Reshaping a minibinder for a DUF4890 protein

The binder covers a mostly helical surface, rich in lysines and broken by hydrophobic patches, on a DUF4890 domain-containing protein from Chitinophagaceae. All structures and outcomes here come from computational prediction, and real binding may differ.

Target sequence, possibly one domain of the protein: MFLFLSISVNAQNTMQSPTYRATKLTEWMKKDLQLTDGQASKIQDINLKYANKTEEVKNSTVGKRQKIQTLKNNERAKDAELKQVLNETQYKTYVNKKNELKEKVKEEERVRKEGY

Starting minibinder, 63 residues: MDEIIEIASKLLKENPENKWLVLDFAYHLLMRRIFESGESDDEDDELFRRAEKRIEAAEKEEE

The binder's second helix runs across the target's W28, L101 and V105 and on to I68 and L71. Its first helix meets the target's E108 and R112, and its third reaches M15, K58 and K64. Each step makes replacements in the working design, the best binder so far, and is judged against it.

1. What happens with L to F at position 21, M to L at position 31 and F to Y at position 35? Result: The variant is a poorer predicted binder and is dropped. F21 adds the target's Y94 to its contacts, but L31 loses the target's T54 and L71, and Y35 loses V57 and K64. Those losses may outweigh the gain, though no single replacement can be blamed.

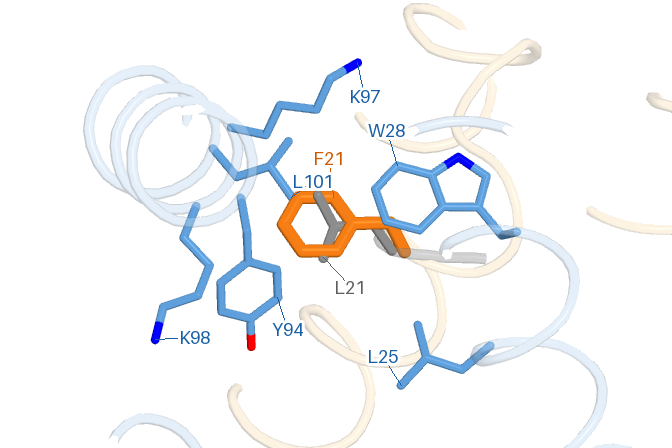
L to F at position 21 beside the target's W28, Y94, K97 and L101, with the old side chain gray, the new one orange and target residues blue. In every panel, a dashed line is a polar contact in that particular model; the text counts only contacts that most of the models share.

2. How does the design take W to E at position 20, V to L at position 22 and E to L at position 56? Result: This is a poorer predicted binder, so the starting design stays. In helix 2, E20 keeps the target's K24 and W28 but gives up its M15 and Y20, while L22 only grazes L101. In helix 3, L56 lets go of the target's T14 and hardly reaches M15. Packing thins at all three sites, a plausible cause.

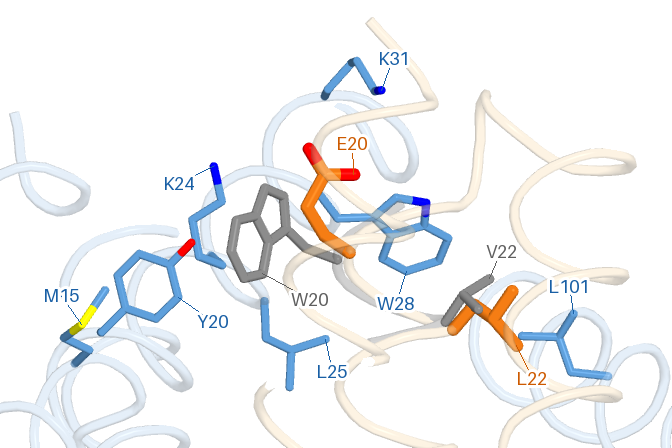
W to E at position 20 and V to L at position 22, with the target's M15, K24, W28 and L101.

3. What about W to Y at position 20 with L to F at position 21? Result: Predicted binding is about the same, and neither is kept. The smaller ring at position 20 rests only on the target's K24, while the larger side chain at 21 again reaches the target's Y94. The loss and gain may offset each other.

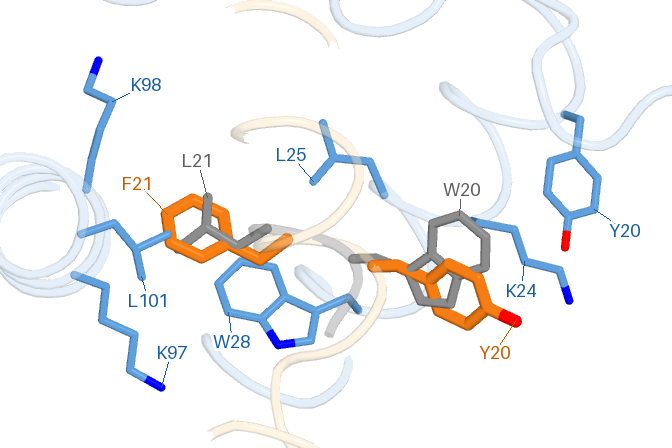
W to Y at position 20 and L to F at position 21, near the target's K24, W28 and L101.

4. What follows from F to Y at position 25 and R to I at position 32? Result: The pair makes a better predicted binder and becomes the working design. Y25 sits against the target's L101, K102 and V105, as phenylalanine did. I32 only brushes the target's I68, where arginine packed, but it removes a positive charge near the target's K72, which may help. Meanwhile the binder's I7 gains the target's V105 and E109. The credit cannot be divided.

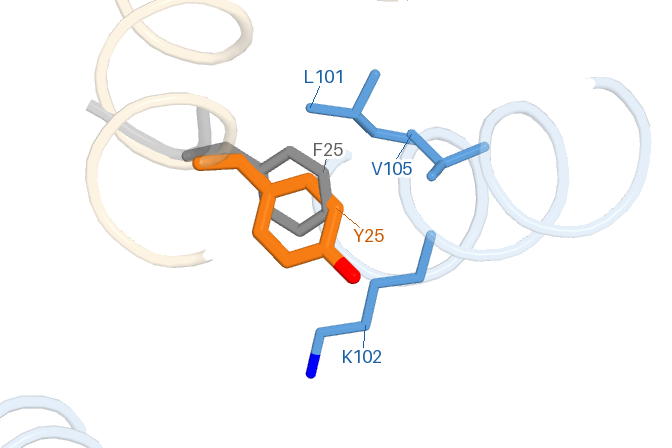
F to Y at position 25, with the target's L101, K102 and V105.

5. How do W to Y at position 20, F to Y at position 35 and E to Y at position 36 fare together? Result: They give a far poorer predicted binder and are discarded. Y36 settles against the target's I68, but the binder's Y20 holds only K24, and Y35 loses the target's V57 and K58. The binder's Y27 also loses its hydrogen bond to the target's R21. The contacts do not single out a cause for so large a fall.

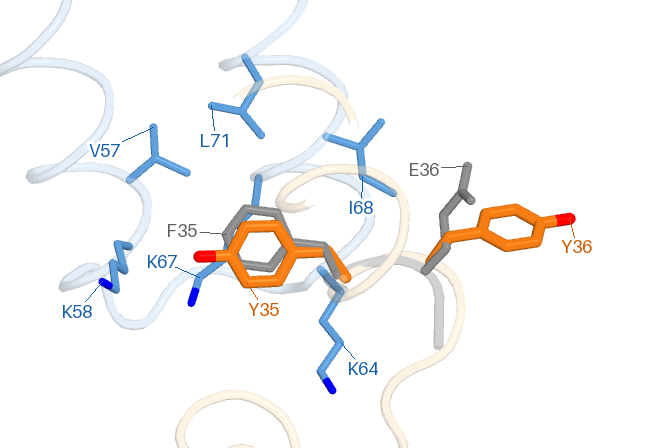
F to Y at position 35 and E to Y at position 36, near the target's V57, K58, I68 and L71.

6. What do E to D at position 6 and F to Y at position 35 do? Result: The outcome is a poorer predicted binder, which is set aside. Aspartate, one carbon shorter than glutamate, no longer makes the salt bridge to the target's R112. Y35 again loses the target's V57 and K58, and the bridge from binder D41 to target K67 disappears.

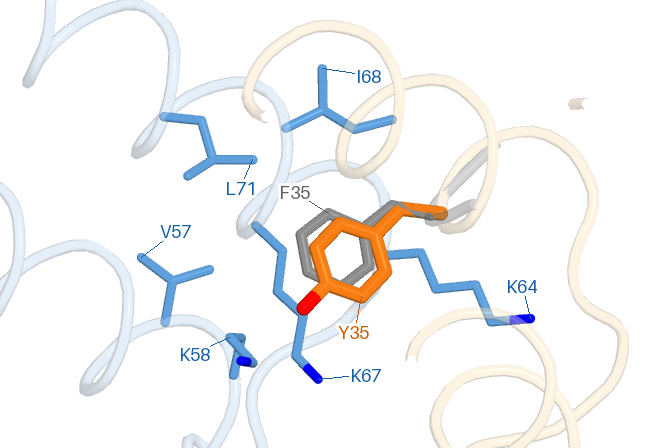
F to Y at position 35, among the target's V57, K58, K67 and L71.

7. What does F to Y at position 35 do alone? Result: It too is a poorer predicted binder, so F35 stays. Tyrosine keeps the target's K67, I68 and L71 but trades V57 and K58 for K64, and the binder's D41 again loses its salt bridge. The added hydroxyl may fit awkwardly in a site lined by hydrophobic residues and the carbon stems of lysines.

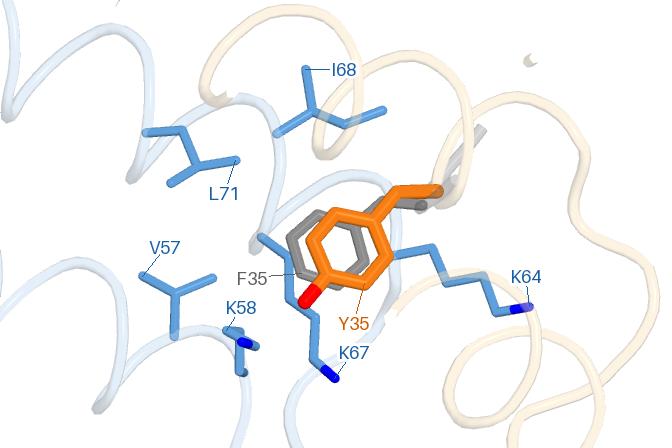
F to Y at position 35, with the target's V57, K64, I68 and L71.

8. What is the effect of W to D at position 20? Result: Aspartate makes a poorer predicted binder and is not kept. It still meets the target's K24 and W28 but misses the target's M15 and Y20, and the binder's Y27 loses its hydrogen bonds to R21 and K58. A small charged group probably covers this surface less well than a ring.

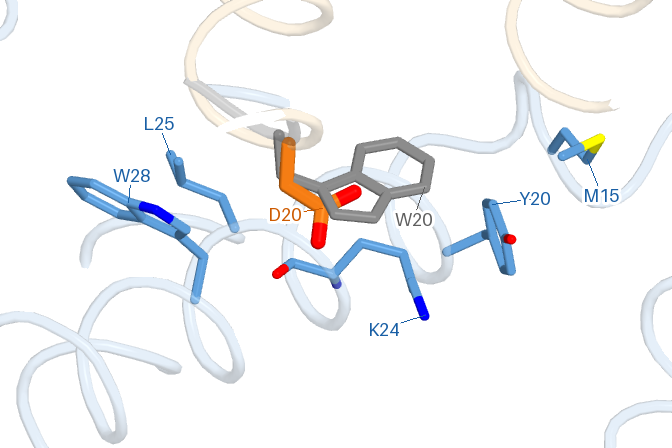
W to D at position 20, beside the target's M15, Y20, K24 and W28.

9. Does I to L at position 55 matter? Result: The design is a better predicted binder, and L55 is carried forward. Both side chains pack from helix 3 against the target's M15, so the contacts do not explain the gain. Leucine generally suits a helix better than isoleucine, which branches close to the backbone, and that may contribute.

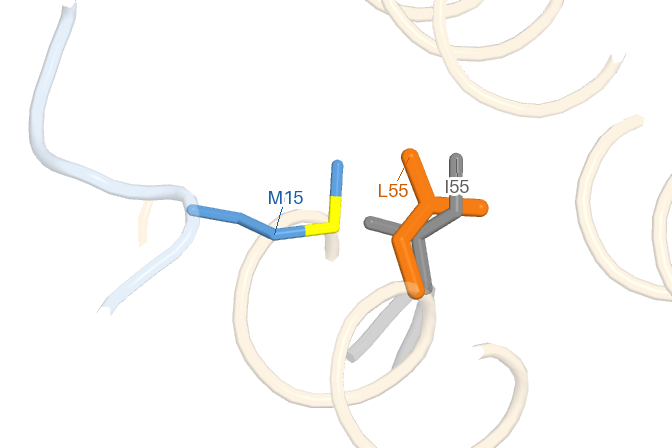
I to L at position 55, next to the target's M15.

10. What comes of W to Y at position 20, V to I at position 22 and D to E at position 42? Result: A better predicted binder emerges, and all three join the working design. The binder's Y20 packs only on the target's K24, I22 meets L101 as valine did, and position 42 has no lasting target contact before or after. With no contact gained, the cause is unclear; a snugger fit or steadier helices are possibilities.

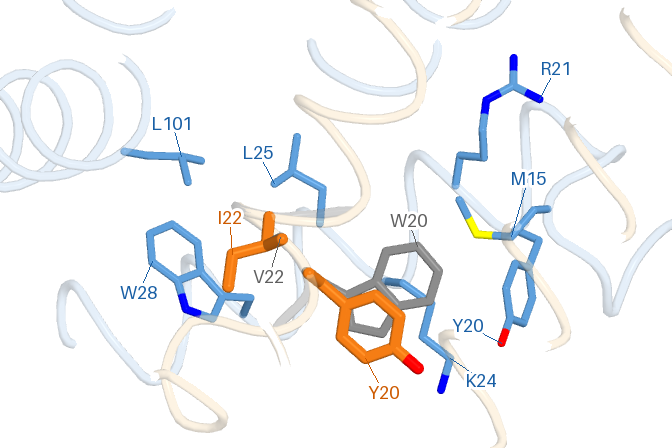
W to Y at position 20 and V to I at position 22, with the target's K24, W28 and L101.

11. How about E to A at position 6, I to L at position 22 and D to N at position 41? Result: This combination is a poorer predicted binder and is dropped. A6 and N41 are uncharged, so the salt bridges to the target's R112 and K67 vanish. L22 makes only glancing contact with the target's L101, and the binder's Y25 loses that residue too. Either the charges or the packing could be responsible.

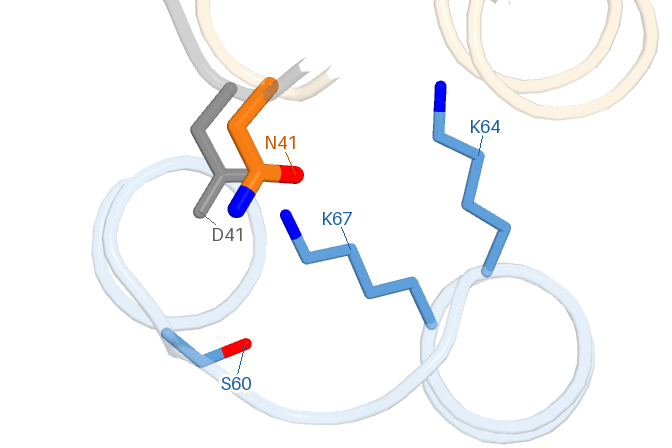
D to N at position 41, near the target's S60, K64 and K67.

12. How does F to Y at position 35 behave in the current working design? Result: Predicted binding is essentially unchanged, and F35 remains. Tyrosine loses the target's V57 and K58, and the binder's D41 loses K67, just as in step 7. The contacts do not explain the milder outcome, so any penalty for the hydroxyl seems to depend on the rest of the design.

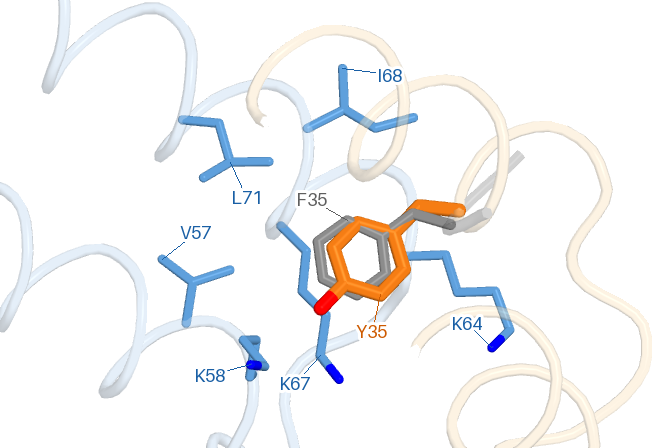
F to Y at position 35, beside the target's V57, K58, K67 and I68.

13. What happens with N to D at position 18, L to F at position 21 and F to Y at position 35? Result: The variant is a poorer predicted binder and goes no further. In the loop before helix 2, D18 forms a salt bridge with the target's K97 and a hydrogen bond to W28, but sits near the target's D32, which may repel it. F21 adds no contact, and Y35 trades the target's K58 for K64. The binder's I22 loses L101, and its D41 loses K67.

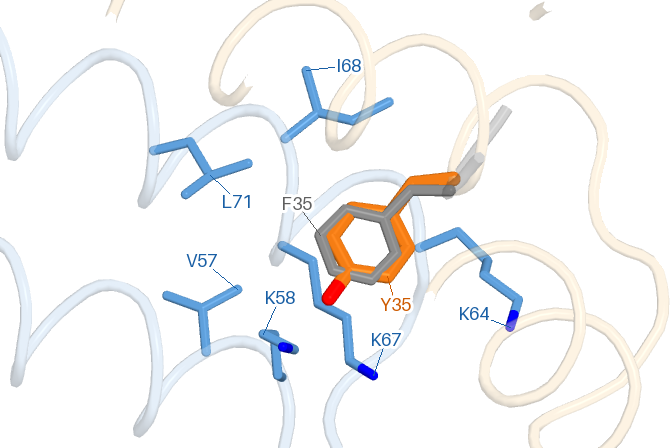
F to Y at position 35, with the target's V57, K64, K67 and L71.

14. What about Y to N at position 20 with E to K at position 59? Result: These yield a poorer predicted binder, and the working design stands. N20 still meets the target's K24 and hydrogen bonds to its backbone. In helix 3, K59 keeps a hydrogen bond to the target's Y20 but stops packing on it and on M15. The binder's loop also loses hydrogen bonds to the target's W28 and K97, while forming a different one to W28. The new polar contacts apparently do not compensate.

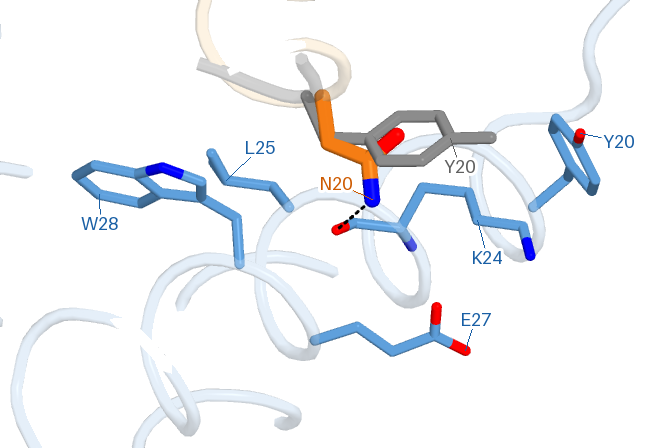
Y to N at position 20, near the target's Y20, K24 and W28.

15. What does M to L at position 31 do alone? Result: The design is about as good a predicted binder as before, and M31 stays. Leucine loses the target's T54 but keeps K58 and L71, suggesting that a shorter hydrophobic side chain suffices here.

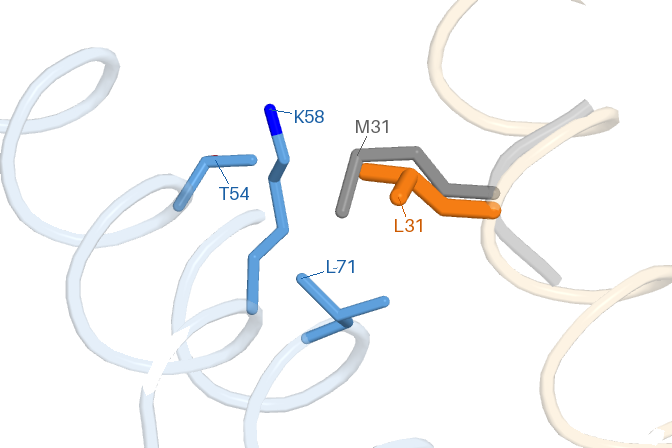
M to L at position 31, with the target's T54, K58 and L71.

16. And E to D at position 6 by itself? Result: Predicted binding holds about level, so E6 is retained. The salt bridge to the target's R112 fades to a faint contact, which suggests it contributes little and may not have caused the decline in step 6.

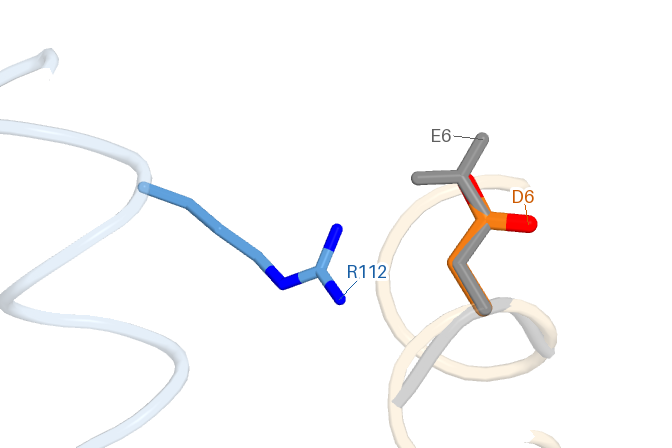
E to D at position 6, beside the target's R112.

17. Does E to T at position 17 make a difference? Result: It is neither a better nor a poorer predicted binder, and E17 stays. This loop residue hydrogen bonds to the target's W28 through its backbone, which threonine can do as well as glutamate.

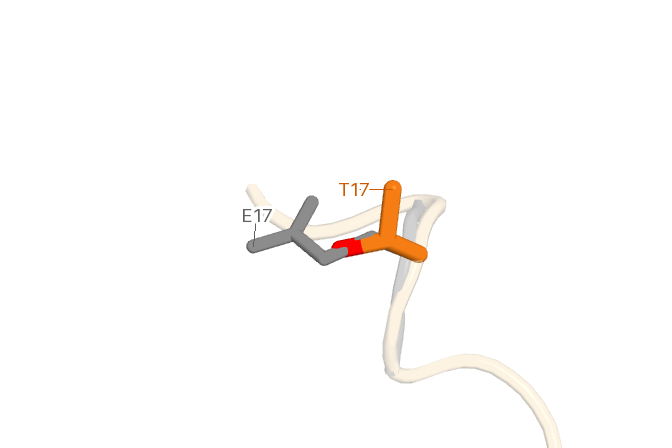
Close-up of E to T at position 17, with no target residue near enough to be drawn.

The best design is the one from step 10, carrying Y20, I22, Y25, I32, E42 and L55. It is a far better predicted binder than the start, and its interface is modelled with confidence.

Final sequence: MDEIIEIASKLLKENPENKYLILDYAYHLLMIRIFESGESDEEDDELFRRAEKRLEAAEKEEE

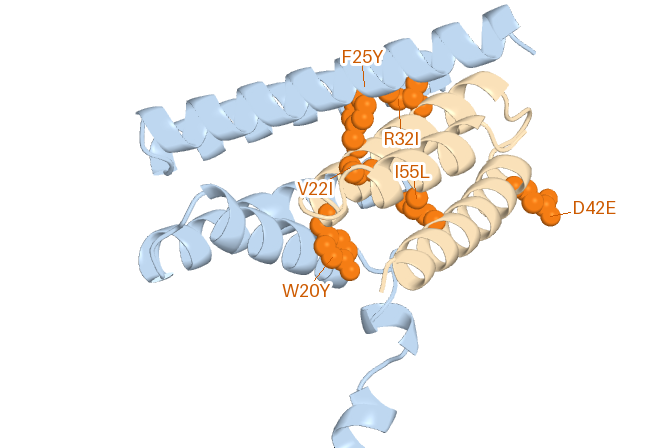
The whole final complex, with the target pale blue, the binder pale orange and side chains that differ from the start as orange spheres.

What does this target want? The predictions favor a largely hydrophobic face on the binder's second helix. L21, I22 and Y25 cover the target's surface from W28 through L101 to V105, while M31 and F35 cover the patch around K58 and L71. Position 31 accepts leucine, but phenylalanine is the safer choice at 35, where tyrosine never appears in an improved design. An aromatic ring suits position 20, and the binder's Y27 supplies hydrogen bonds to the target's R21 and K58. On the flanking helices, I7 packs against the target's V105, and leucine is preferred over isoleucine at 55, against M15.

Around this core, the favored design pairs the binder's D41, D44 and E52 with the target's K67, K64 and K58, while positions 6 and 17 each tolerate a shorter side chain. The predictions argue against aspartate at 20. More tentatively, since these come only in combinations, they discourage glutamate or asparagine at 20, leucine at 22, and a negative charge at 18 beside the target's D32.